Designing a minibinder for a Mesonia response regulator

The target is a response regulator from Mesonia, possibly a single domain of it: MEVCIIDDDKIYQFLLRKTINIVNPEITVNSYFNGLEAITAFEKIDSCCDVILLDLNMPKMDGWEFIKEYQKLKNKAQPFPQIYISTSSIAEEDKIRALSFQNIIKGYLTKPITIQVIKKIIS

The starting binder is a 68-residue minibinder: QSKAETLEEVYDSGDAEALEKYAEKLYEESIGNPSKRQIFRWFLELIQYDFDDPEVMKVVIKSLKRLQ

Computed backbone of the complex, before any changes:
Amino acid sequence: MEVCIIDDDKIYQFLLRKTINIVNPEITVNSYFNGLEAITAFEKIDSCCDVILLDLNMPKMDGWEFIKEYQKLKNKAQPFPQIYISTSSIAEEDKIRALSFQNIIKGYLTKPITIQVIKKIIS
Amino acid sequence: QSKAETLEEVYDSGDAEALEKYAEKLYEESIGNPSKRQIFRWFLELIQYDFDDPEVMKVVIKSLKRLQ
């Protein structure tokens, strides 16, 4: 199983990688620090993410833009990854926008993402 | 001093003194900032899972008292 973390916060990235490792050390974790970095990498190689933990507020390419660009990729992961939106708080506007992506977004996770939440996602 | 170690370097070292210095940094950043307070707590919780070193546990205990 491969988990991809797309989030511009380096401390959060590290703590989340460690949390996933505690739950299952055999999981491969790939980190991308904004949506553009992730899309650029995925264009060069086949995407293999089983789960995407996606932040909304990122420089260069935010989380909503990432989802739109990911859908355009010719070499998307098969089966399609389980995309979770991770955010510090879920604004009403974000919930409304999420309805247009409801067939793509598996769920919403409030930061910080705990061990118990990670267990549910990767089980 | 201006050559600050990354969180990964400090954490992977397992050195109690390095971990204490980083915990101090996170504590100072947490003052008046609820989100950074949760990051500080999360860091301490992970150390408890990953380390079985009495000197590291002293750092955790000291740091947890600061959260009170």
């Amino acid at each position: 199983m491969e988990v991809c973390i797309i989030d511009d916060d380096k401390i959060y990235q590290f703590l989340l990688r460690k949390t996933i490792n505690i739950v299952n050390p055999e999981i491969t974790v790939n980190s991308y620090f904004n949506g553009l970095e992730a899309i650029t990498a995925f264009e060069k190689i086949d995407s293999c993410c089983d789960v995407i933990l996606l932040d909304l507020n990122m420089p260069k390419m935010d989380g909503w833009e990432f989802i739109k660009e990911y859908q355009k990729l010719k070499n998307k992961a098969q089966p399609f990854p389980q995309i979770y939106i991770s955010t510090s708080s879920i604004a009403e506007e974000d919930k409304i926008r999420a309805l247009s992506f409801q067939n793509i977004i598996k769920g919403y996770l409030t930061k910080p993402i705990t061990i118990q939440v990670i267990k549910k996602i990767i089980s | 001093q201006s050559k600050a170690e990354t969180l990964e370097e400090v954490y992977d070292s397992g050195d109690a003194e390095a971990l204490e210095k980083y915990a101090e940094k996170l504590y100072e950043e947490s003052i008046g900032n609820p989100s950074k307070r949760q990051i500080f707590r999360w860091f301490l919780e992970l150390i408890q899972y990953d380390f079985d070193d009495p000197e590291v546990m002293k750092v955790v205990i000291k740091s947890l008292k600061r959260l009170q």

Every structure and effect described here comes from a computer model's prediction of the interface, and none is measured.

Q: What happens if the binder takes E to R at position 8 and L to M at position 46?

A: The candidate comes out behind the starting design in the prediction, so the start remains the baseline. In helix 1, R8 rests against target F14 just as E8 does. In helix 3, L46 packs against target L15 and T19, which M46 only grazes. That looser fit may be the cost, though neither mutation is tested alone.

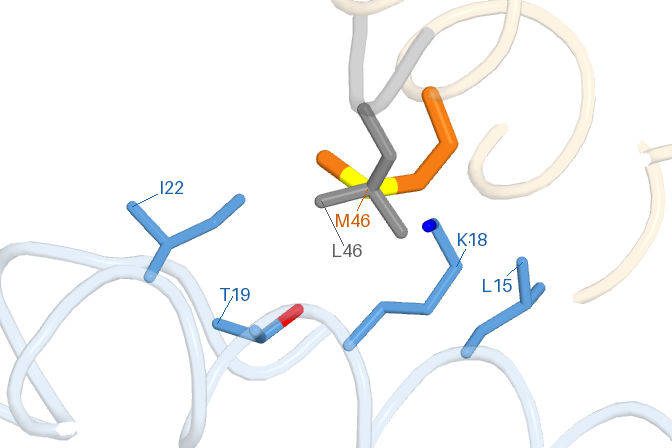
L to M at position 46, with the old side chain in gray, the new one in orange, and target L15, K18, T19 and I22 in blue. Throughout, dashed lines are the polar contacts of just the one model drawn; the discussion ignores those that don't recur across predictions.

Q: How about D to Y at position 12, with K to R at position 36?

A: The pair is predicted to be beneficial, and both mutations enter the baseline. Binder position 12, in helix 1, trades a salt bridge with target K18 for packing against target F14. In helix 3, K36 has no stable partner, whereas R36 forms a salt bridge with target D9. Binder D50 now pairs with target K18, and binder I39 gains contact with target Y12. Either mutation could account for the gain.

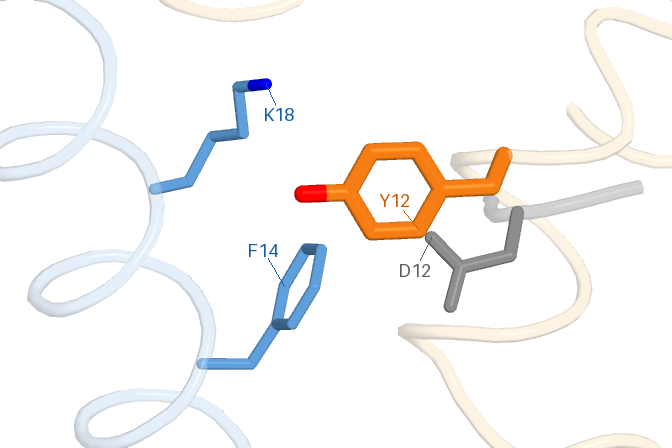
D to Y at position 12, beside target F14 and K18.

Q: Suppose we combine L to R at position 7, Y to F at position 12 and L to H at position 26?

A: By the model, this candidate is far less likely to bind than the baseline. Before the change, binder L7 covers target I11 and F14, binder Y12 also meets F14, and L26 in helix 2 brushes I11. Afterward, the binder cannot be placed reliably. Bringing charged or polar groups to this hydrophobic patch is a plausible cause.

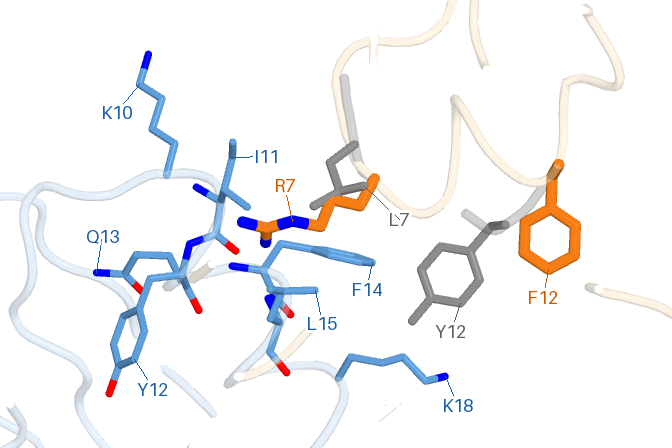
Y to F at position 12 and L to R at position 7, overlaid on the earlier pose near target I11, F14 and L15.

Q: What follows from E to D at position 8, Y to E at position 11 and R to G at position 36?

A: The set is predicted to be strongly deleterious. In the baseline, binder E8 and Y11 lie against target F14, Y11 also meets target K18, and R36 pairs with target D9. The candidate has no dependable docking arrangement, perhaps because it loses an aromatic ring and a salt bridge together.

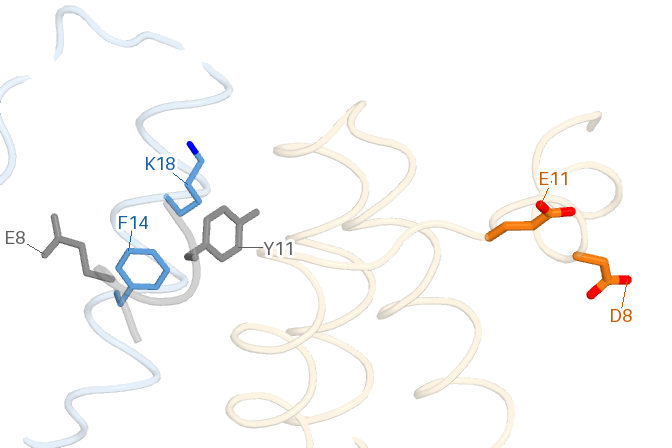
Y to E at position 11 and E to D at position 8, overlaid on the earlier pose beside target F14 and K18.

Q: And Y to I at position 11, Y to V at position 22 and S to Q at position 35?

A: This candidate falls far behind in the prediction. Binder I11 keeps the tyrosine's contact with target F14 but misses K18, and V22 loses a faint touch on target I11. Binder Q35 packs against target S88, which the serine only skims. Elsewhere, binder E8 gains a salt bridge with target R17 and binder F43 reaches F14, while binder I39 leaves target Y12 and L15. The new contacts apparently do not repay the lost ones.

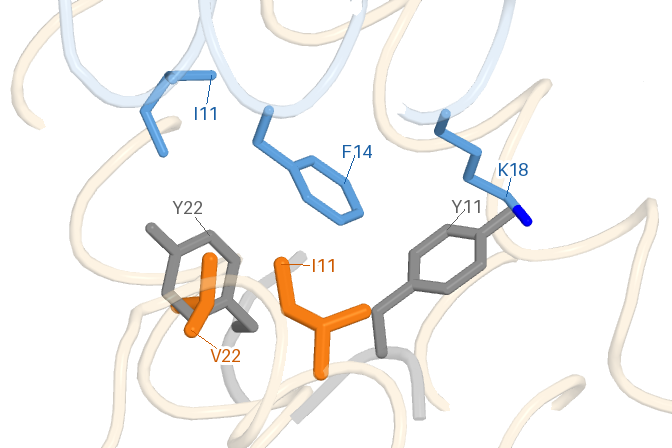
Y to I at position 11 and Y to V at position 22, with target I11, F14 and K18.

Q: Where do L to V at position 7, F to Y at position 43 and L to E at position 46 take us?

A: The candidate comes out ahead in the prediction and becomes the baseline. V7 keeps the leucine's contacts with target I11 and F14 and adds K10. In helix 3, Y43 spans target I11, F14 and L15, where F43 meets only L15. E46 still lies against target L15 and turns plain packing with K18 into a salt bridge. Some contacts go: binder I39 with target L15, binder W42's hydrogen bond to target T19, and binder Y49 with target I22. Wider coverage of the patch and the added charge pair may together outweigh them.

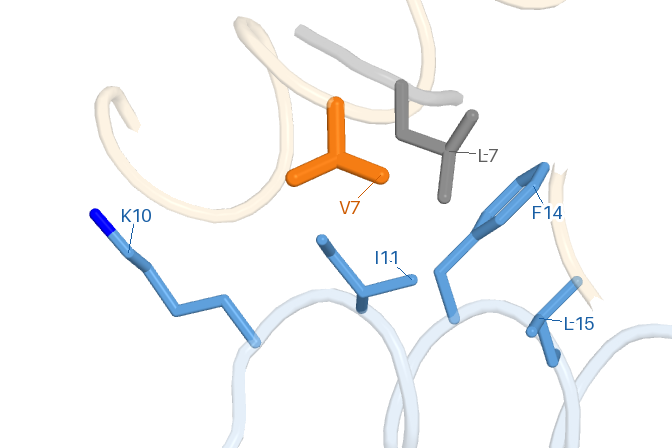
L to V at position 7, among target K10, I11, F14 and L15.

Q: What would you expect from I to D at position 39 and D to N at position 50?

A: The model rates this candidate much less likely to bind. Binder I39 sits against target D9, I11 and Y12, and binder D50 pairs with target K18; with both replaced, no trustworthy pose emerges. D39 would put a negative charge beside target D9, and N50 cannot form a salt bridge, so either could be responsible.

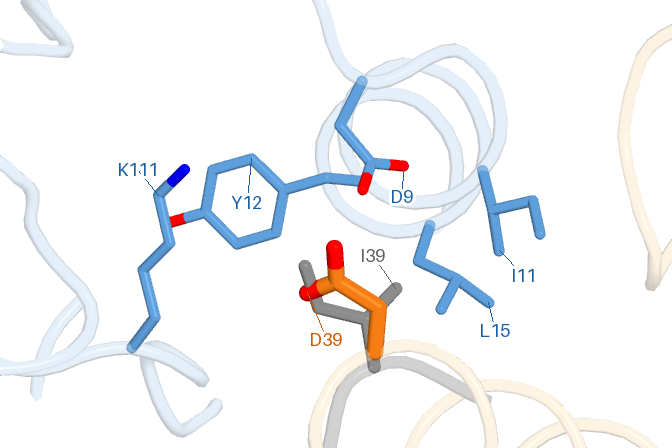
I to D at position 39, overlaid on the earlier pose near target D9, I11 and Y12.

Q: What about I to S at position 39, alone?

A: This mutation is predicted to be beneficial and is carried forward. The isoleucine merely presses against target D9, whereas S39 hydrogen bonds to it, keeping contact with target I11 and giving up Y12. Binder R36 also settles against D9 and adds a salt bridge with target D8. A small hydroxyl side chain seems to suit this acidic loop, and it may leave the arginine more room.

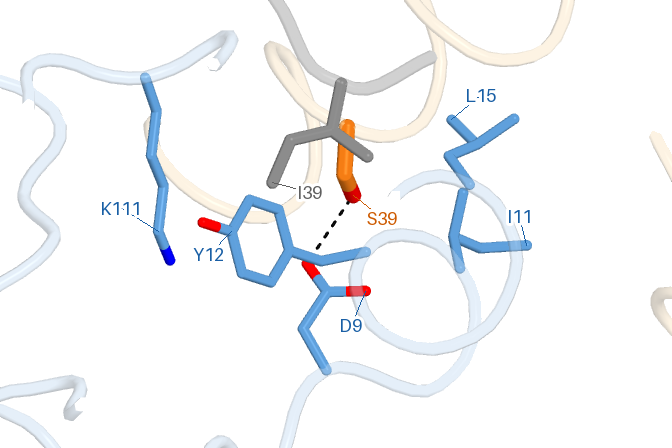
I to S at position 39, with target D9, I11 and Y12.

Q: How does the binder fare with Q to R at position 1, Y to K at position 11 and Y to M at position 43?

A: It lands far behind the baseline in the prediction, with no reliable placement on the target. Binder Q1, at the chain's tip, has no lasting contact to lose. The two tyrosines, however, cover target I11, F14, L15 and K18 between them. Removing both rings probably matters most, and binder K11 could also repel target K18.

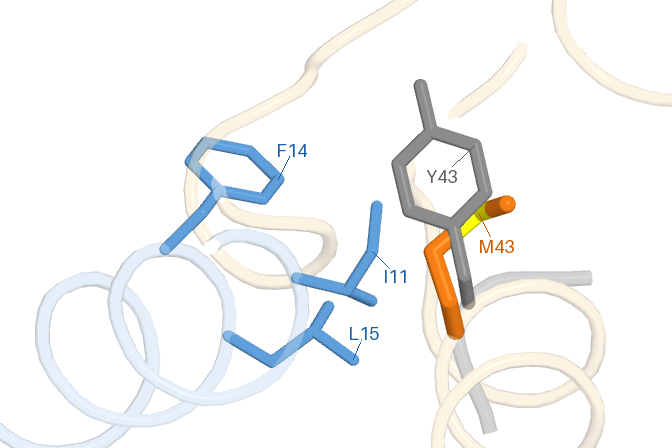
Y to M at position 43, overlaid on the earlier pose beside target I11, F14 and L15.

Q: Take V to A at position 7 with Y to Q at position 43. What is the result?

A: These mutations are predicted to be highly deleterious. Binder V7 and Y43 both bear on target I11 and F14, but the candidate adopts a different pose in which neither A7 nor Q43 holds a contact. The original arrangement likely depends on nonpolar bulk at one or both positions.

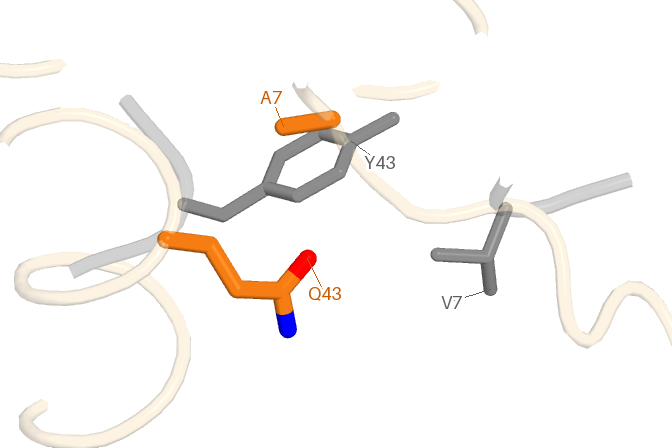
V to A at position 7 and Y to Q at position 43, with the old binder overlaid on the new pose.

Q: What do Y to R at position 11 and D to Q at position 50 do?

A: Binding becomes far less likely, by the model, and the pose changes. Binder Y11 packs against target F14 and K18, while R11 finds no regular partner. Binder Q50 only brushes target L15 and T114, in place of the aspartate's salt bridge with K18. Adding a positive charge and removing a negative one plausibly makes this face less welcoming to that lysine.

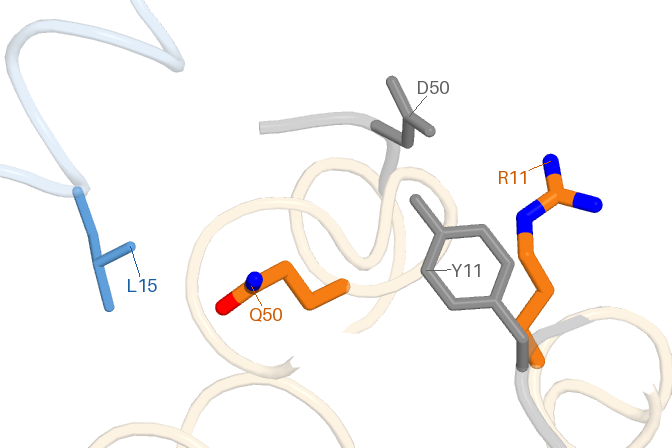
Y to R at position 11 and D to Q at position 50, with the old binder overlaid on the new pose and target L15 drawn.

Q: Consider Y to M at position 22, Q to L at position 38 and W to V at position 42. Which way does it go?

A: The prediction puts this candidate far behind. In the baseline, binder Y22 meets target I11, Q38 hydrogen bonds to the backbone of target K111 and rests on K111 and P112, and W42 lies across target Y12, L15 and P112. The candidate sits differently, and none of the replacements keeps a steady contact. Leucine's side chain cannot make that hydrogen bond, and valine lacks tryptophan's reach, but their effects cannot be separated here.

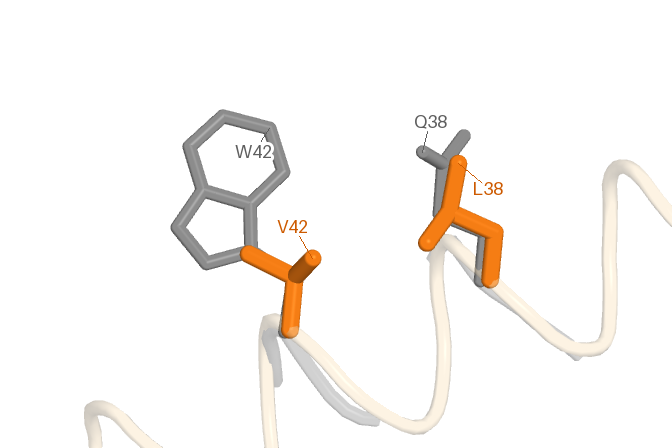
W to V at position 42 and Q to L at position 38, with the old binder overlaid on the new pose.

Q: What if the only mutation is S to D at position 39?

A: It is predicted to be severely deleterious. Binder S39 hydrogen bonds to target D9 and touches I11, whereas with D39 the model finds no convincing pose. Repulsion between neighboring carboxylates is the natural inference, and it also fits the earlier candidate carrying D39.

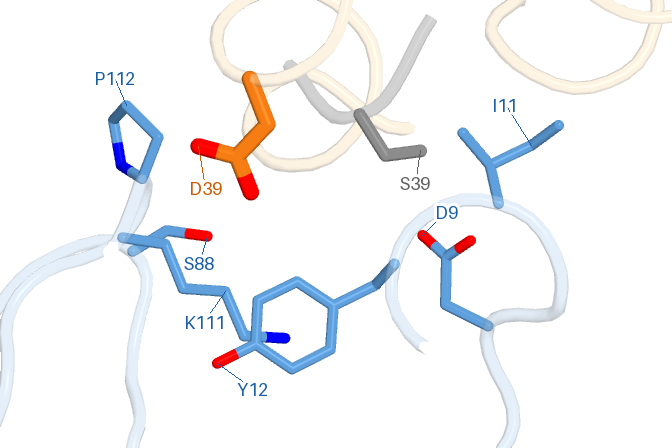
S to D at position 39, overlaid on the earlier pose near target D9, I11, Y12 and K111.

Q: And K to E at position 3, near the start of helix 1?

A: The model finds this candidate more likely to bind, and it becomes the baseline. Binder K3 lies against target K10, bringing two positive charges together. E3 keeps the packing and shows no salt bridge, so relief of repulsion is the likely benefit. Meanwhile, binder W42 gains target K111, binder W42 and Y43 both lose target L15, and binder Y22 loses target I11.

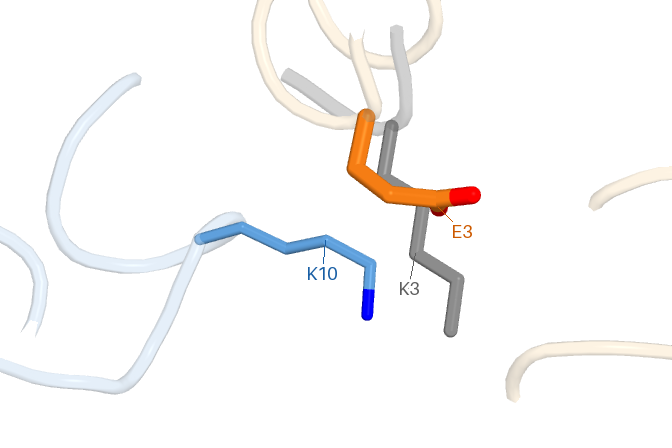
K to E at position 3, beside target K10.

Q: How does S to R at position 39 compare?

A: It comes out far behind in the prediction. The serine's hydrogen bond to target D9 and contact with I11 give way to a complex the model cannot settle. Arginine's charge should complement the acidic loop, so its size may be the trouble, or its closeness to binder R36.

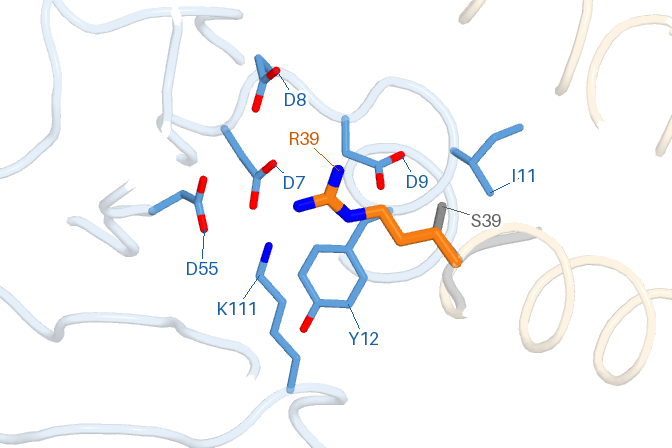
S to R at position 39, overlaid on the earlier pose near target D7, D8, D9 and D55.

Q: Suppose we make V to L at position 7, R to K at position 36 and S to I at position 39?

A: Together they are predicted to be strongly deleterious, leaving no reliable pose. They replace V7 on target K10, I11 and F14, along with both R36 and S39 at the target's acidic loop. All three restore starting residues, and in the starting design K36 and I39 make no polar bonds to that loop. Losing those bonds is a reasonable explanation.

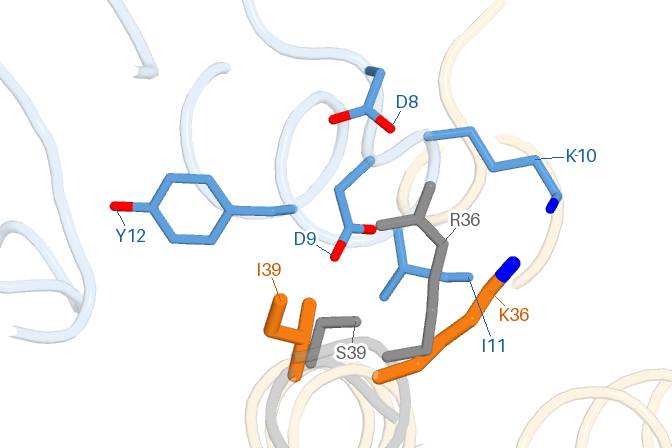
S to I at position 39 and R to K at position 36, overlaid on the earlier pose near target D8, D9 and I11.

Q: What comes of V to A at position 7 with R to Y at position 36?

A: This candidate is much less likely to bind, according to the model, and its placement is uncertain. Alanine offers less surface than valine to target K10, I11 and F14, while tyrosine cannot reproduce the arginine's salt bridges with target D8 and D9. Two parts of the interface may be weakened at once.

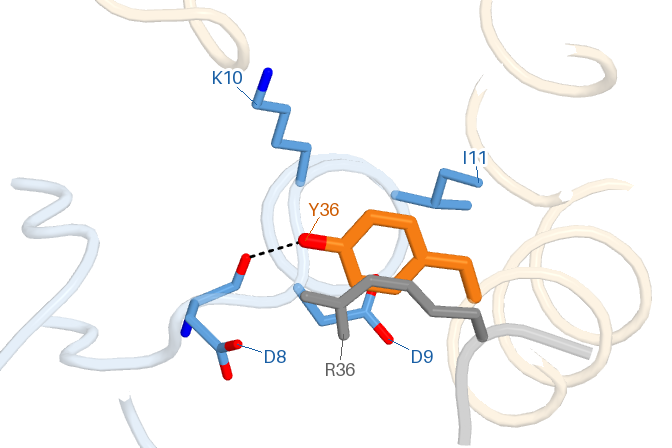
R to Y at position 36, with target D8, D9, K10 and I11.

Q: What does V to Q at position 7 do by itself?

A: The prediction places it far behind the baseline. Binder V7 nestles against target K10, I11 and F14, and Q7 yields no credible docking. This site appears to need a nonpolar side chain of moderate size, which agrees with the candidates carrying arginine or alanine there.

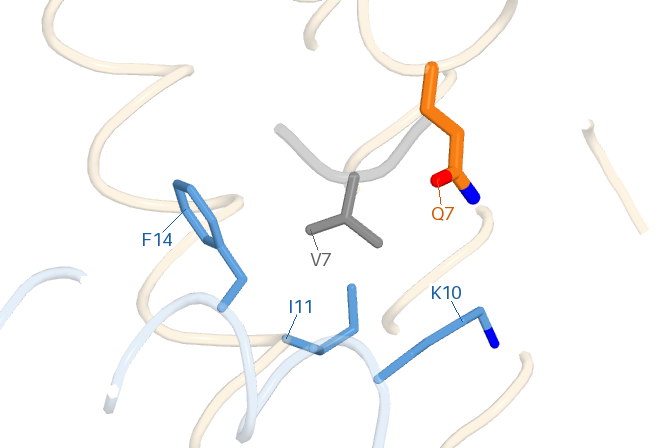
V to Q at position 7, overlaid on the earlier pose beside target K10, I11 and F14.

Q: How about E to S at position 3, E to Y at position 8 and R to H at position 36?

A: The combination is predicted to be deleterious, and the baseline stands. Binder S3 still touches target K10, and Y8 still touches target F14. H36 stays against target D9 and hydrogen bonds to D8, but the arginine's salt bridges are gone. A mostly uncharged histidine is probably a poorer partner for these aspartates, though the other mutations may contribute.

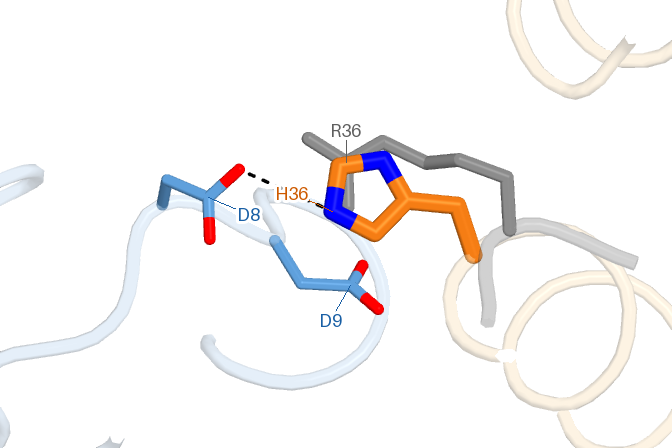
R to H at position 36, beside target D8 and D9.

The best design overall comes out far ahead of the start in the prediction, with a confidently modelled interface. It carries K to E at position 3, L to V at position 7, D to Y at position 12, K to R at position 36, I to S at position 39, F to Y at position 43 and L to E at position 46.

Its sequence is: QSEAETVEEVYYSGDAEALEKYAEKLYEESIGNPSRRQSFRWYLEEIQYDFDDPEVMKVVIKSLKRLQ

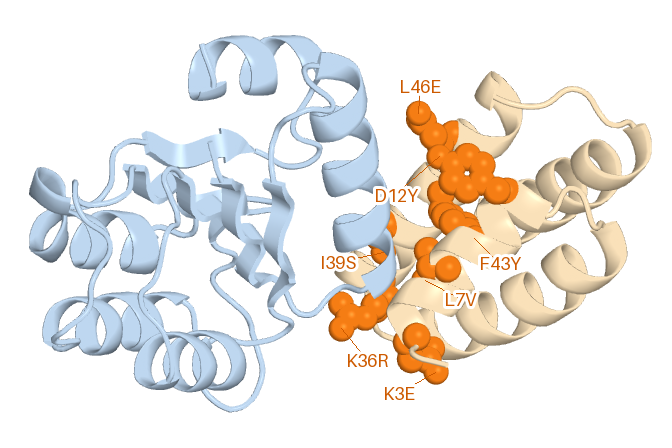
The whole final complex, with the target in pale blue, the binder in pale orange and the side chains that differ from the start as orange spheres.

So what does this target want from a binder? The predictions favor nonpolar and aromatic cover over target I11 and F14, supplied by binder V7, Y11, Y12, L26 and Y43, with E8 also resting on F14. Beside that patch, the large ring of binder W42 spans target Y12, K111 and P112.

Around this center, the predictions favor complementary charges and hydrogen bonds. Binder R36 pairs with target D8 and D9, and the small hydroxyl side chain of S39 bonds to D9. Acidic binder residues face the target's lysines, with E3 and E29 at K10, and E46 and D50 at K18.

Single mutations give the clearest guidance: the model prefers glutamate to lysine at binder position 3, valine to glutamine at position 7, and serine to isoleucine, aspartate or arginine at position 39. The combined mutations suggest, less directly, that a design should avoid shrinking position 7 to alanine, stripping the rings from positions 11, 42 and 43, or giving up the salt bridges of R36 and D50.